The target was a putative pre-16S rRNA nuclease from an Acidobacteriota bacterium, possibly a single domain of the full protein.

Target sequence: MRWLSLDHGTKRLGLAVCDPSEFLFTPKGVWSMEESPILPRLVQFCHEEGIQALCVGFPEHQDGSPSLTAPAAEAFANELARVTGLPLCMIGEHLTSAMAETRMREEGVPAGQFSKWIDAYAAMILLEECVGERRREGRPLDQI

The binder was a 64-residue minibinder with two helices.

Starting sequence: MTLLELIGWYRRTARELERERRAEIAAGPGGEIPPWRERWFKEMIRRSKALAREVEREWRRANA

Structure prediction before any mutation:
């Protein structure tokens, strides 16, 4: 499926997508949560990009327990799934920022660009994890 | 999505990435983009084309 993955924050939203066969994962950008109505913009993005499924991260403490901001991420994800009608996967964010920084170094992103791109790369890491977990569980790629 | 449709999708994606690269160059200061950004586009285009070829080989095996 062509997934949209979101790294949800109070001020910023990181976006990543994958191809229909789930092999090519791409950071799509970082949007401001404060500058425009976010849900209508996401609905438009999903339609234009041919998105078939949603992956949304929720913050976790280092021990894997949900953080105090996890309910906000869950509420946001459920509303987006409702207005789009798309299937939703929630995934815990564990070491995601560190993995995103490592990936950006591997791809040759200059250190001065990290703050601009890190949330989009975090969304990409979340999506790779979501797809990877579903494949290890033996789920067909066309089912959620 | 059929294998033929997926081949077309990857080929179209490579063309769309090339258009995006050219658009960023045109919009950039001095009509250019940073070298790391150029490499990123070229790598993503290369990967999309490689995936198209891999799917084409699968289609040929399925239709042998």
């Amino acid at each position: 499926m062509r997934w949209l993955s979101l790294d949800h924050g109070t001020k910023r939203l990181g976006l990543a997508v994958c191809d229909p066969s789930e092999f090519l994962f791409t950071p799509k950008g970082v949007w401001s949560m404060e500058e425009s109505p976010i849900l209508p913009r996401l609905v438009q993005f999903c339609h234009e990009e041919g998105i078939q499924a949603l992956c949304v991260g929720f913050p976790e403490h280092q021990d894997g327990s949900p953080s105090l901001t996890a309910p906000a991420a869950e509420a946001f994800a459920n509303e987006l799934a409702r207005v789009t009608g798309l299937p939703l996967c929630m995934i815990g964010e564990h070491l995601t920022s560190a993995m995103a920084e490592t990936r950006m170094r591997e791809e040759g992103v200059p250190a001065g660009q990290f703050s601009k791109w890190i949330d989009a790369y975090a969304a990409m890491i979340l999506l790779e994890e979501c797809v990877g977990e579903r494949r290890r569980e033996g789920r067909p790629l066309d089912q959620i | 999505m059929t294998l033929l449709e997926l081949i077309g999708w990857y080929r179209r994606t490579a063309r769309e990435l090339e258009r995006e690269r050219r658009a960023e160059i045109a919009a950039g200061p001095g009509g250019e983009i940073p070298p790391w950004r150029e490499r990123w586009f070229k790598e993503m285009i290369r990967r999309s084309k490689a995936l198209a070829r891999e799917v084409e080989r699968e289609w040929r095996r399925a239709n042998a």

The site centered on a target loop containing D19, P20, S21, F23 and L24 and the strand that followed it, T26 to K28. R2 and E49 lay on one flank, and E107 to P110, Q113, W117 and Y121 on the other. At the start, the binder's M1, W9 and Y10 met the region around target D19 and P20. Along its second helix, W36 lay against target V109, P110, Q113 and W117, R37 against W117, and W40 against T26 and P27, with a hydrogen bond to E107. Binder M44 and R47 rested on target L24, and L51 on F23.

All structures and binding effects described here were computed, and none was tested by experiment. Each step was compared with the reference, the best design up to that point.

## Step 1: L6I and L51V

Binder L6, in the first helix, grazed target P20 and S21, while L51, in the second, packed against F23. With L6I and L51V, the design ranked worse and could not be placed reliably on the target. Both replacements branch at the beta carbon and valine is shorter, so either may have spoiled the fit to the loop.

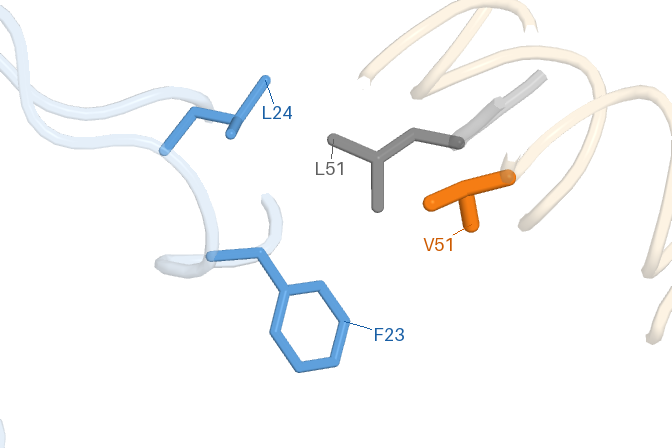
L51V is shown near target F23 and L24, with the old side chain gray, the new one orange and target residues blue. The close-ups each come from a single predicted structure, whose polar contacts are dashed; the description keeps to bonds found in a majority of the models.

## Step 2: L6F and L51I

The same leucines, beside target P20 and F23 respectively, were changed by L6F and L51I. Predicted binding was far weaker, again without a trustworthy pose. A ring at position 6 might have crowded the loop, or isoleucine might have suited F23 poorly, but the pair did not separate these possibilities.

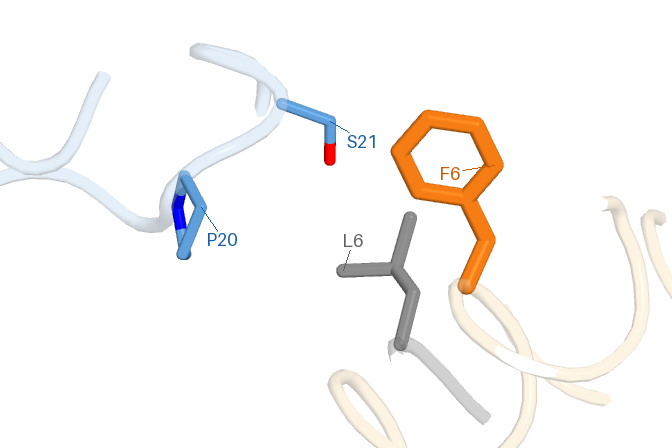
L6F is shown beside target P20 and S21.

## Step 3: E16K

E16K reversed the charge of a first-helix residue that had no stable contact with the target. The design ranked better and became the reference. K16 formed a salt bridge with target E49, although it also came near the positive K28, and binder W40 lost its hydrogen bond to E107. The new charge pair plausibly outweighed those costs in this background.

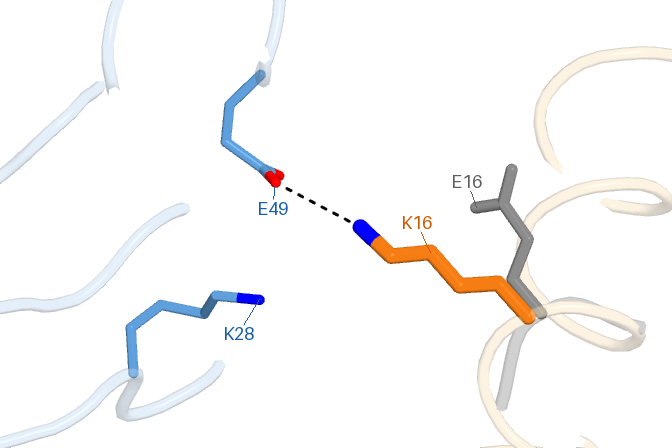
E16K is shown with target K28 and E49.

## Step 4: L6E and W9A

Binder L6 now packed on target P20, and W9 covered R2, D19 and P20. Combining L6E with W9A made predicted affinity fall sharply, and no dependable pose emerged. Alanine removed a broad ring and glutamate put a charge where a hydrophobic contact had been, so both could have undermined the packing around P20.

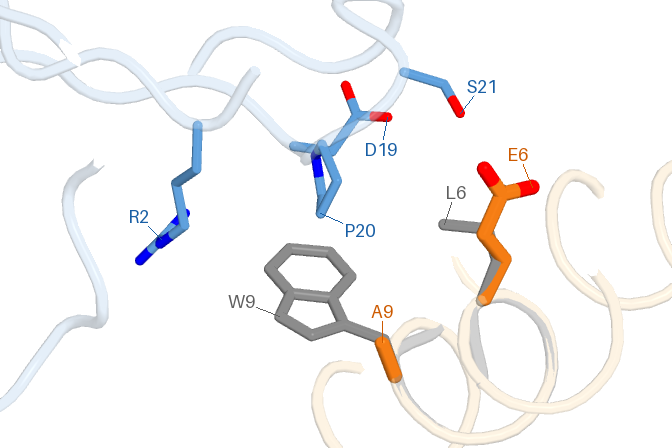
W9A and L6E are overlaid on the earlier design's pose, beside target R2, D19, P20 and S21.

## Step 5: S48T and A50E

S48T and A50E altered the second helix, where S48 brushed target L24 and A50 made no lasting contact. This variant ranked higher, and both mutations were carried forward. T48 still only brushed L24 and E50 stayed clear of the target, but binder Y10 gained a hydrogen bond to S21. A small shift in seating may have helped, though the local contacts did not explain the gain.

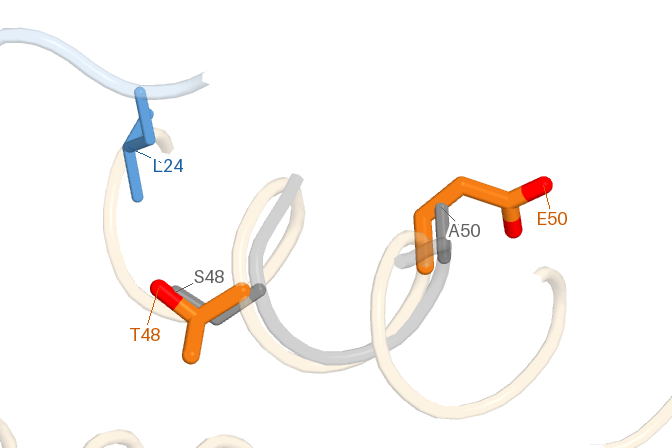
S48T and A50E are shown with target L24.

## Step 6: R37W

Binder R37, in the second helix, lay against target W117. R37W lowered predicted affinity and was dropped. The new tryptophan also packed on W117, so the contact itself survived. Arginine's flexible chain and positive charge may have suited the aromatic surface better than a second rigid ring.

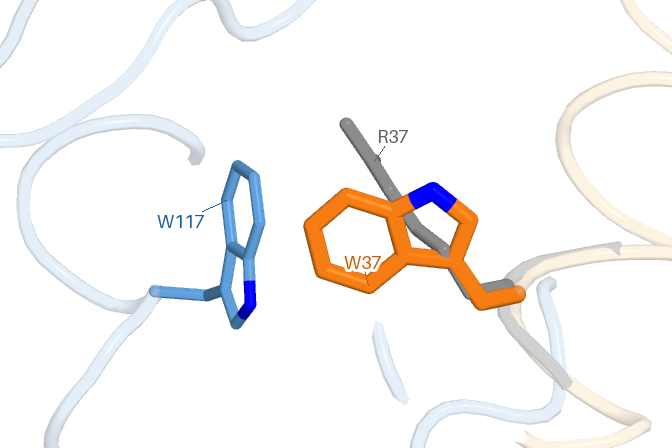
R37W is shown against target W117.

## Step 7: W9F and R39Q

W9F changed the binder ring covering target R2, D19 and P20, and R39Q changed a second-helix residue that skimmed G108. The design ranked lower. F9 kept the same partners, while Q39 had no consistent contact. Binder Y10 lost its hydrogen bond to S21, and W40 gained one to Y121. The smaller ring may have seated the helix differently, but R39Q could also have contributed.

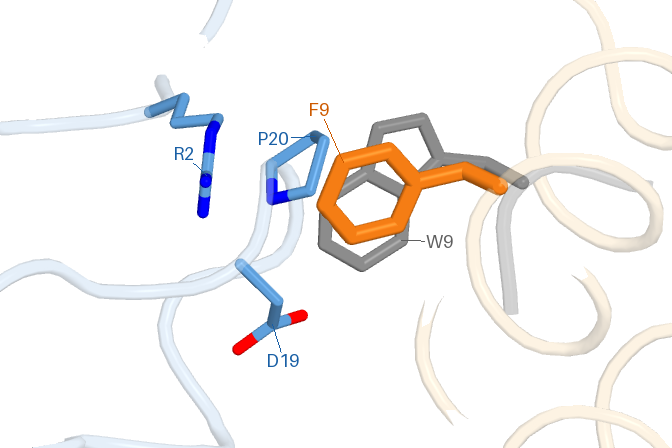
W9F is shown with target R2, D19 and P20.

## Step 8: K16E

K16E restored the original glutamate in place of the lysine that paired with target E49 and now sat near R2. The ranking was about the same, and the reference kept K16. E16 made no persistent contact. Losing an attraction and a repulsion together may have roughly canceled out, which suggested that the benefit of lysine depended on the rest of the design.

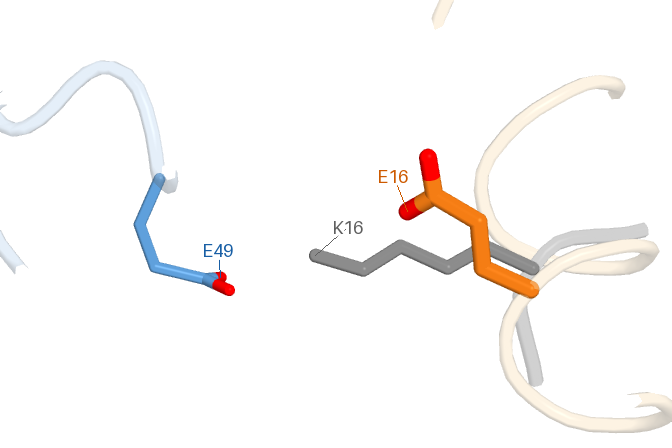
K16E is shown near target E49.

## Step 9: I7V and T13N

I7V and T13N changed first-helix residues that had no regular contact with the target. Predicted binding was stronger, and this became the new reference. Neither new side chain engaged the target, but binder E20 gained a salt bridge with K28. An indirect adjustment of the helix was a possible explanation, with no way to credit either mutation alone.

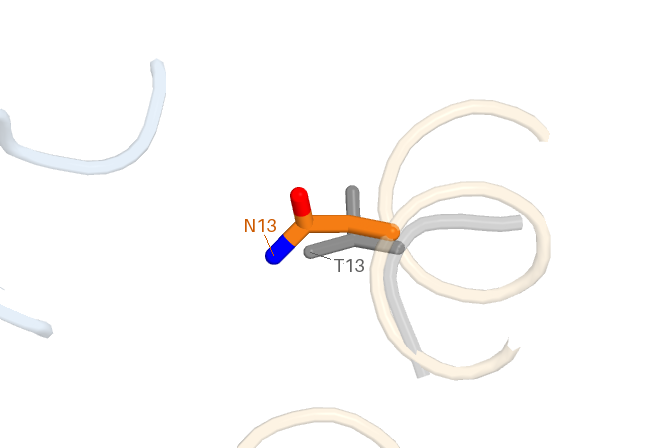
T13N is shown with no target residue near enough to be drawn.

## Step 10: Y10R and R39F

Binder Y10 packed on target D19 and hydrogen-bonded to both D19 and S21, whereas R39 only skimmed G108. Y10R with R39F ranked far worse, and the model found no convincing placement. Arginine might seem a natural partner for aspartate, but it probably could not reproduce the geometry of the tyrosine ring and hydroxyl. The role of R39F remained unresolved.

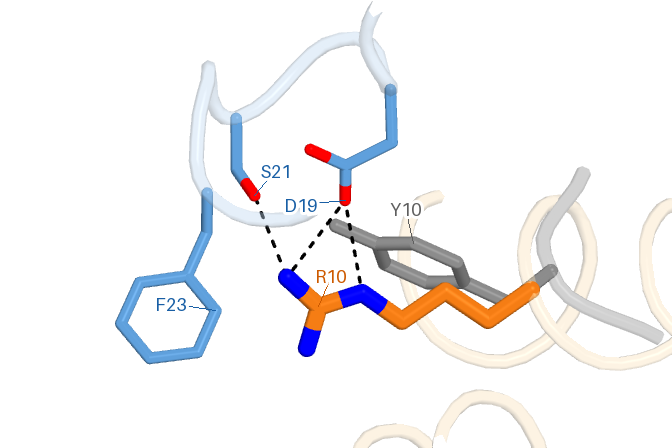
Y10R is shown with target D19, S21 and F23.

## Step 11: W9L and Y10F

W9L and Y10F changed the adjacent binder aromatics, W9 over target R2, D19 and P20, and Y10 against D19 and S21. Predicted affinity fell steeply, leaving the pose uncertain. The pair gave up both a large packing surface and a hydrogen-bonding hydroxyl, probably too much to lose from one patch.

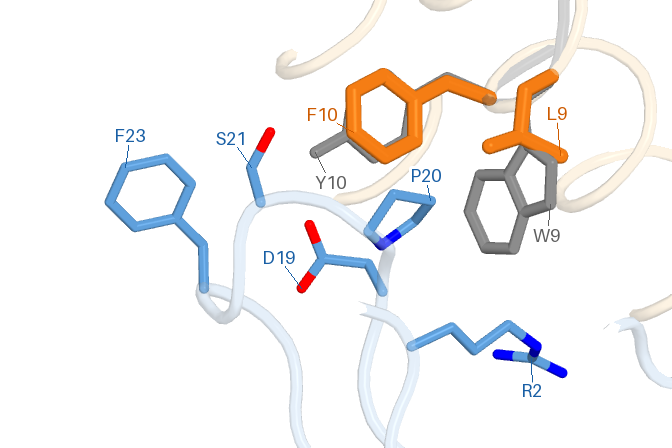
W9L and Y10F are overlaid on the earlier design's pose, beside target R2, D19, P20, S21 and F23.

## Step 12: L4R and T48A

Binder L4, in the first helix, had no settled target contact, and T48 lightly touched L24. After L4R and T48A, the design ranked worse. R4 stayed off the target and A48 still grazed L24. Elsewhere, binder L51 lost its packing on F23 and Y10 its hydrogen bond to S21, while W40 gained a bond to Y121. Either mutation may have shifted how the helices met the loop.

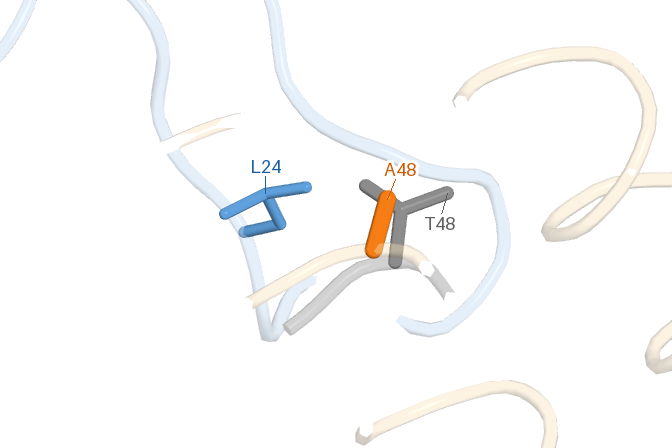
T48A is shown beside target L24.

## Step 13: L6I

L6I was now tried alone, replacing the leucine that packed on target P20. Predicted binding was weaker. I6 made only glancing contact with target S21 and I144, and binder Y10 lost its hydrogen bond to S21. Since the two side chains are isomers, shape seemed to matter here, and this mutation may have accounted for part of the loss in step 1.

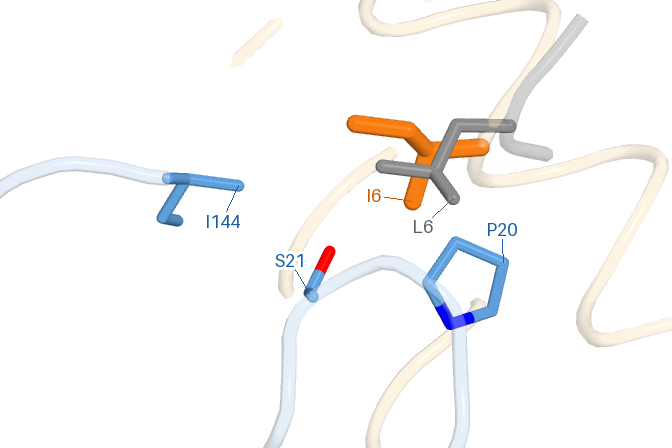
L6I is shown with target P20, S21 and I144.

## Step 14: R47Q

R47Q removed the charge from a second-helix residue resting on target L24. Predicted affinity was essentially unchanged, and R47 was retained. Q47 packed on L24 too, suggesting that the contact relied on the aliphatic stretch the two side chains share.

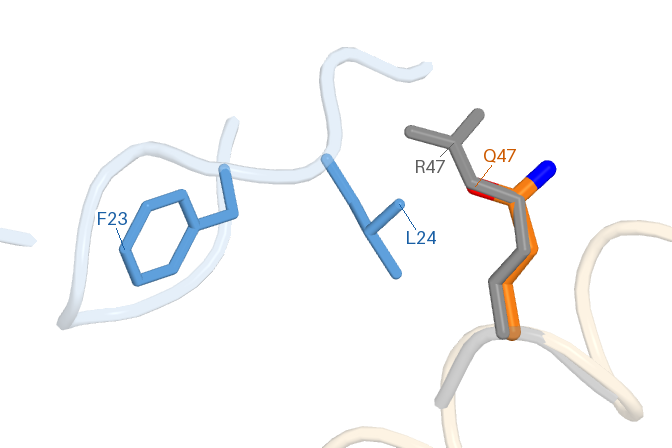
R47Q is shown with target F23 and L24.

## Step 15: Y10M

Y10M replaced the binder tyrosine that lay on target D19 and hydrogen-bonded to D19 and S21. The variant ranked far lower. M10 scarcely reached either residue, and a new hydrogen bond from binder W40 to Y121 did not compensate. A flexible hydrophobic chain apparently replaced neither the flat ring nor its polar tip.

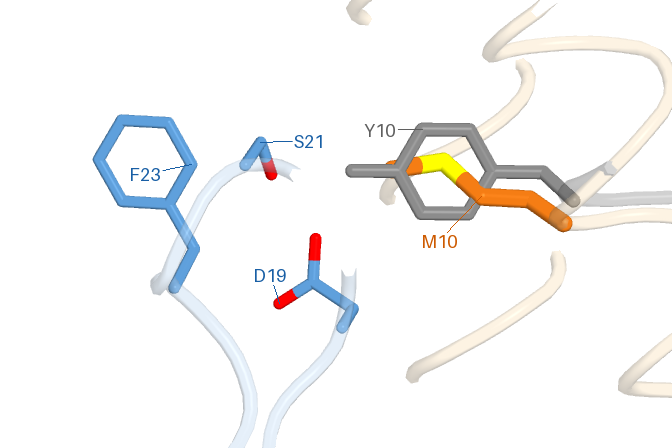
Y10M is shown with target D19, S21 and F23.

## Step 16: Y10F

Y10F removed only the hydroxyl through which that tyrosine bonded to target D19 and S21. Predicted affinity fell, though less than with methionine. F10 still packed on D19 but made no hydrogen bonds, while binder L6 gained packing on S21 and W40 a bond to Y121. Together, the two single mutations suggested that both ring and hydroxyl contributed. The larger loss in step 11 also implicated W9L.

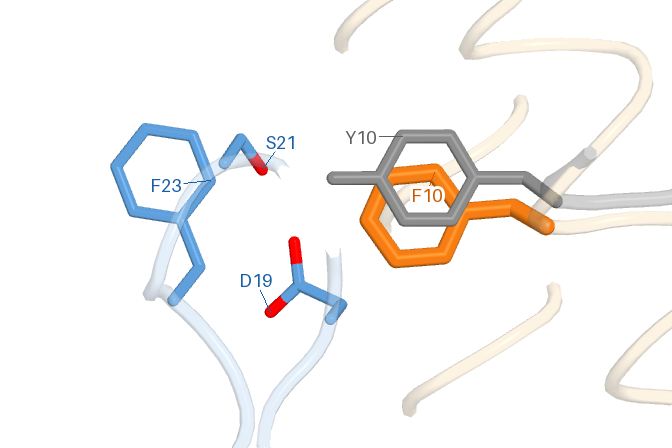
Y10F is shown with target D19, S21 and F23.

## Step 17: K16F and E20Q

In the first helix, K16 paired with target E49 and E20 with K28, although K16 also lay near the like charges of R2 and K28, and E20 near E49. K16F with E20Q made predicted binding much weaker. F16 just grazed K28, and Q20 had no sustained contact. Because losing K16 had mattered little in step 8, the cause may have been the loss of E20, the loss of both salt bridges, or a hydrophobic ring among charges.

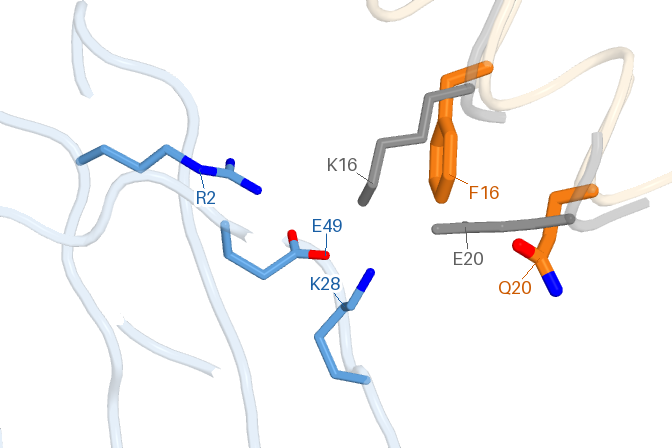
K16F and E20Q are shown with target R2, K28 and E49.

## The final design

The best design came from step 9 and carried I7V, T13N, E16K, S48T and A50E. It ranked far better than the start, with a confidently predicted interface in which binder W40 again hydrogen-bonded to target E107.

Final sequence: MTLLELVGWYRRNARKLERERRAEIAAGPGGEIPPWRERWFKEMIRRTKELAREVEREWRRANA

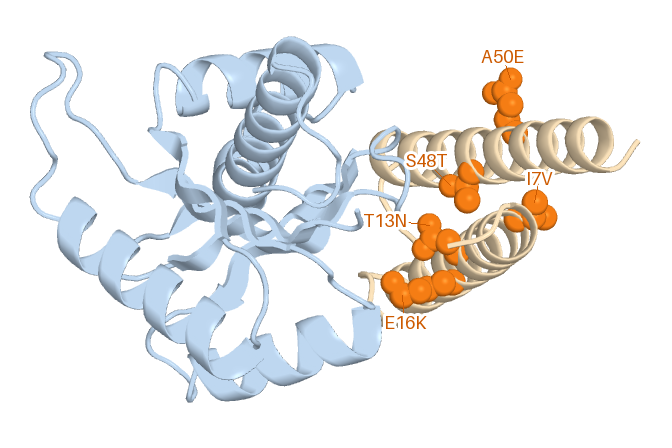
The final complex is shown with the target pale blue, the binder pale orange and side chains that differ from the start as orange spheres.

## What this target wants

The predictions favored a closely fitted patch on the target's D19 to S21 loop. Single mutations supported tyrosine at binder position 10, for its ring and hydroxyl, and leucine at position 6, against P20. Tryptophan at position 9 also looked preferable, although it was only changed alongside other residues.

On the second helix, the models favored arginine over tryptophan at position 37, against target W117, and accepted arginine or glutamine at position 47, on L24. L51 covered F23 and L24, but was never changed alone. Binder W36 and W40 held the region around V109, W117 and P27 without their side chain preferences being tested.

Beside target E49 and K28, the predictions favored complementary charges, supplied by binder K16 and E20, although K16 was dispensable in one background. The changes to avoid were trimming the aromatics at positions 9 and 10, reshaping L6, and making positions 16 and 20 both uncharged. Mutations with little or no target contact also moved the ranking in both directions, so positions at the margins deserved attention too.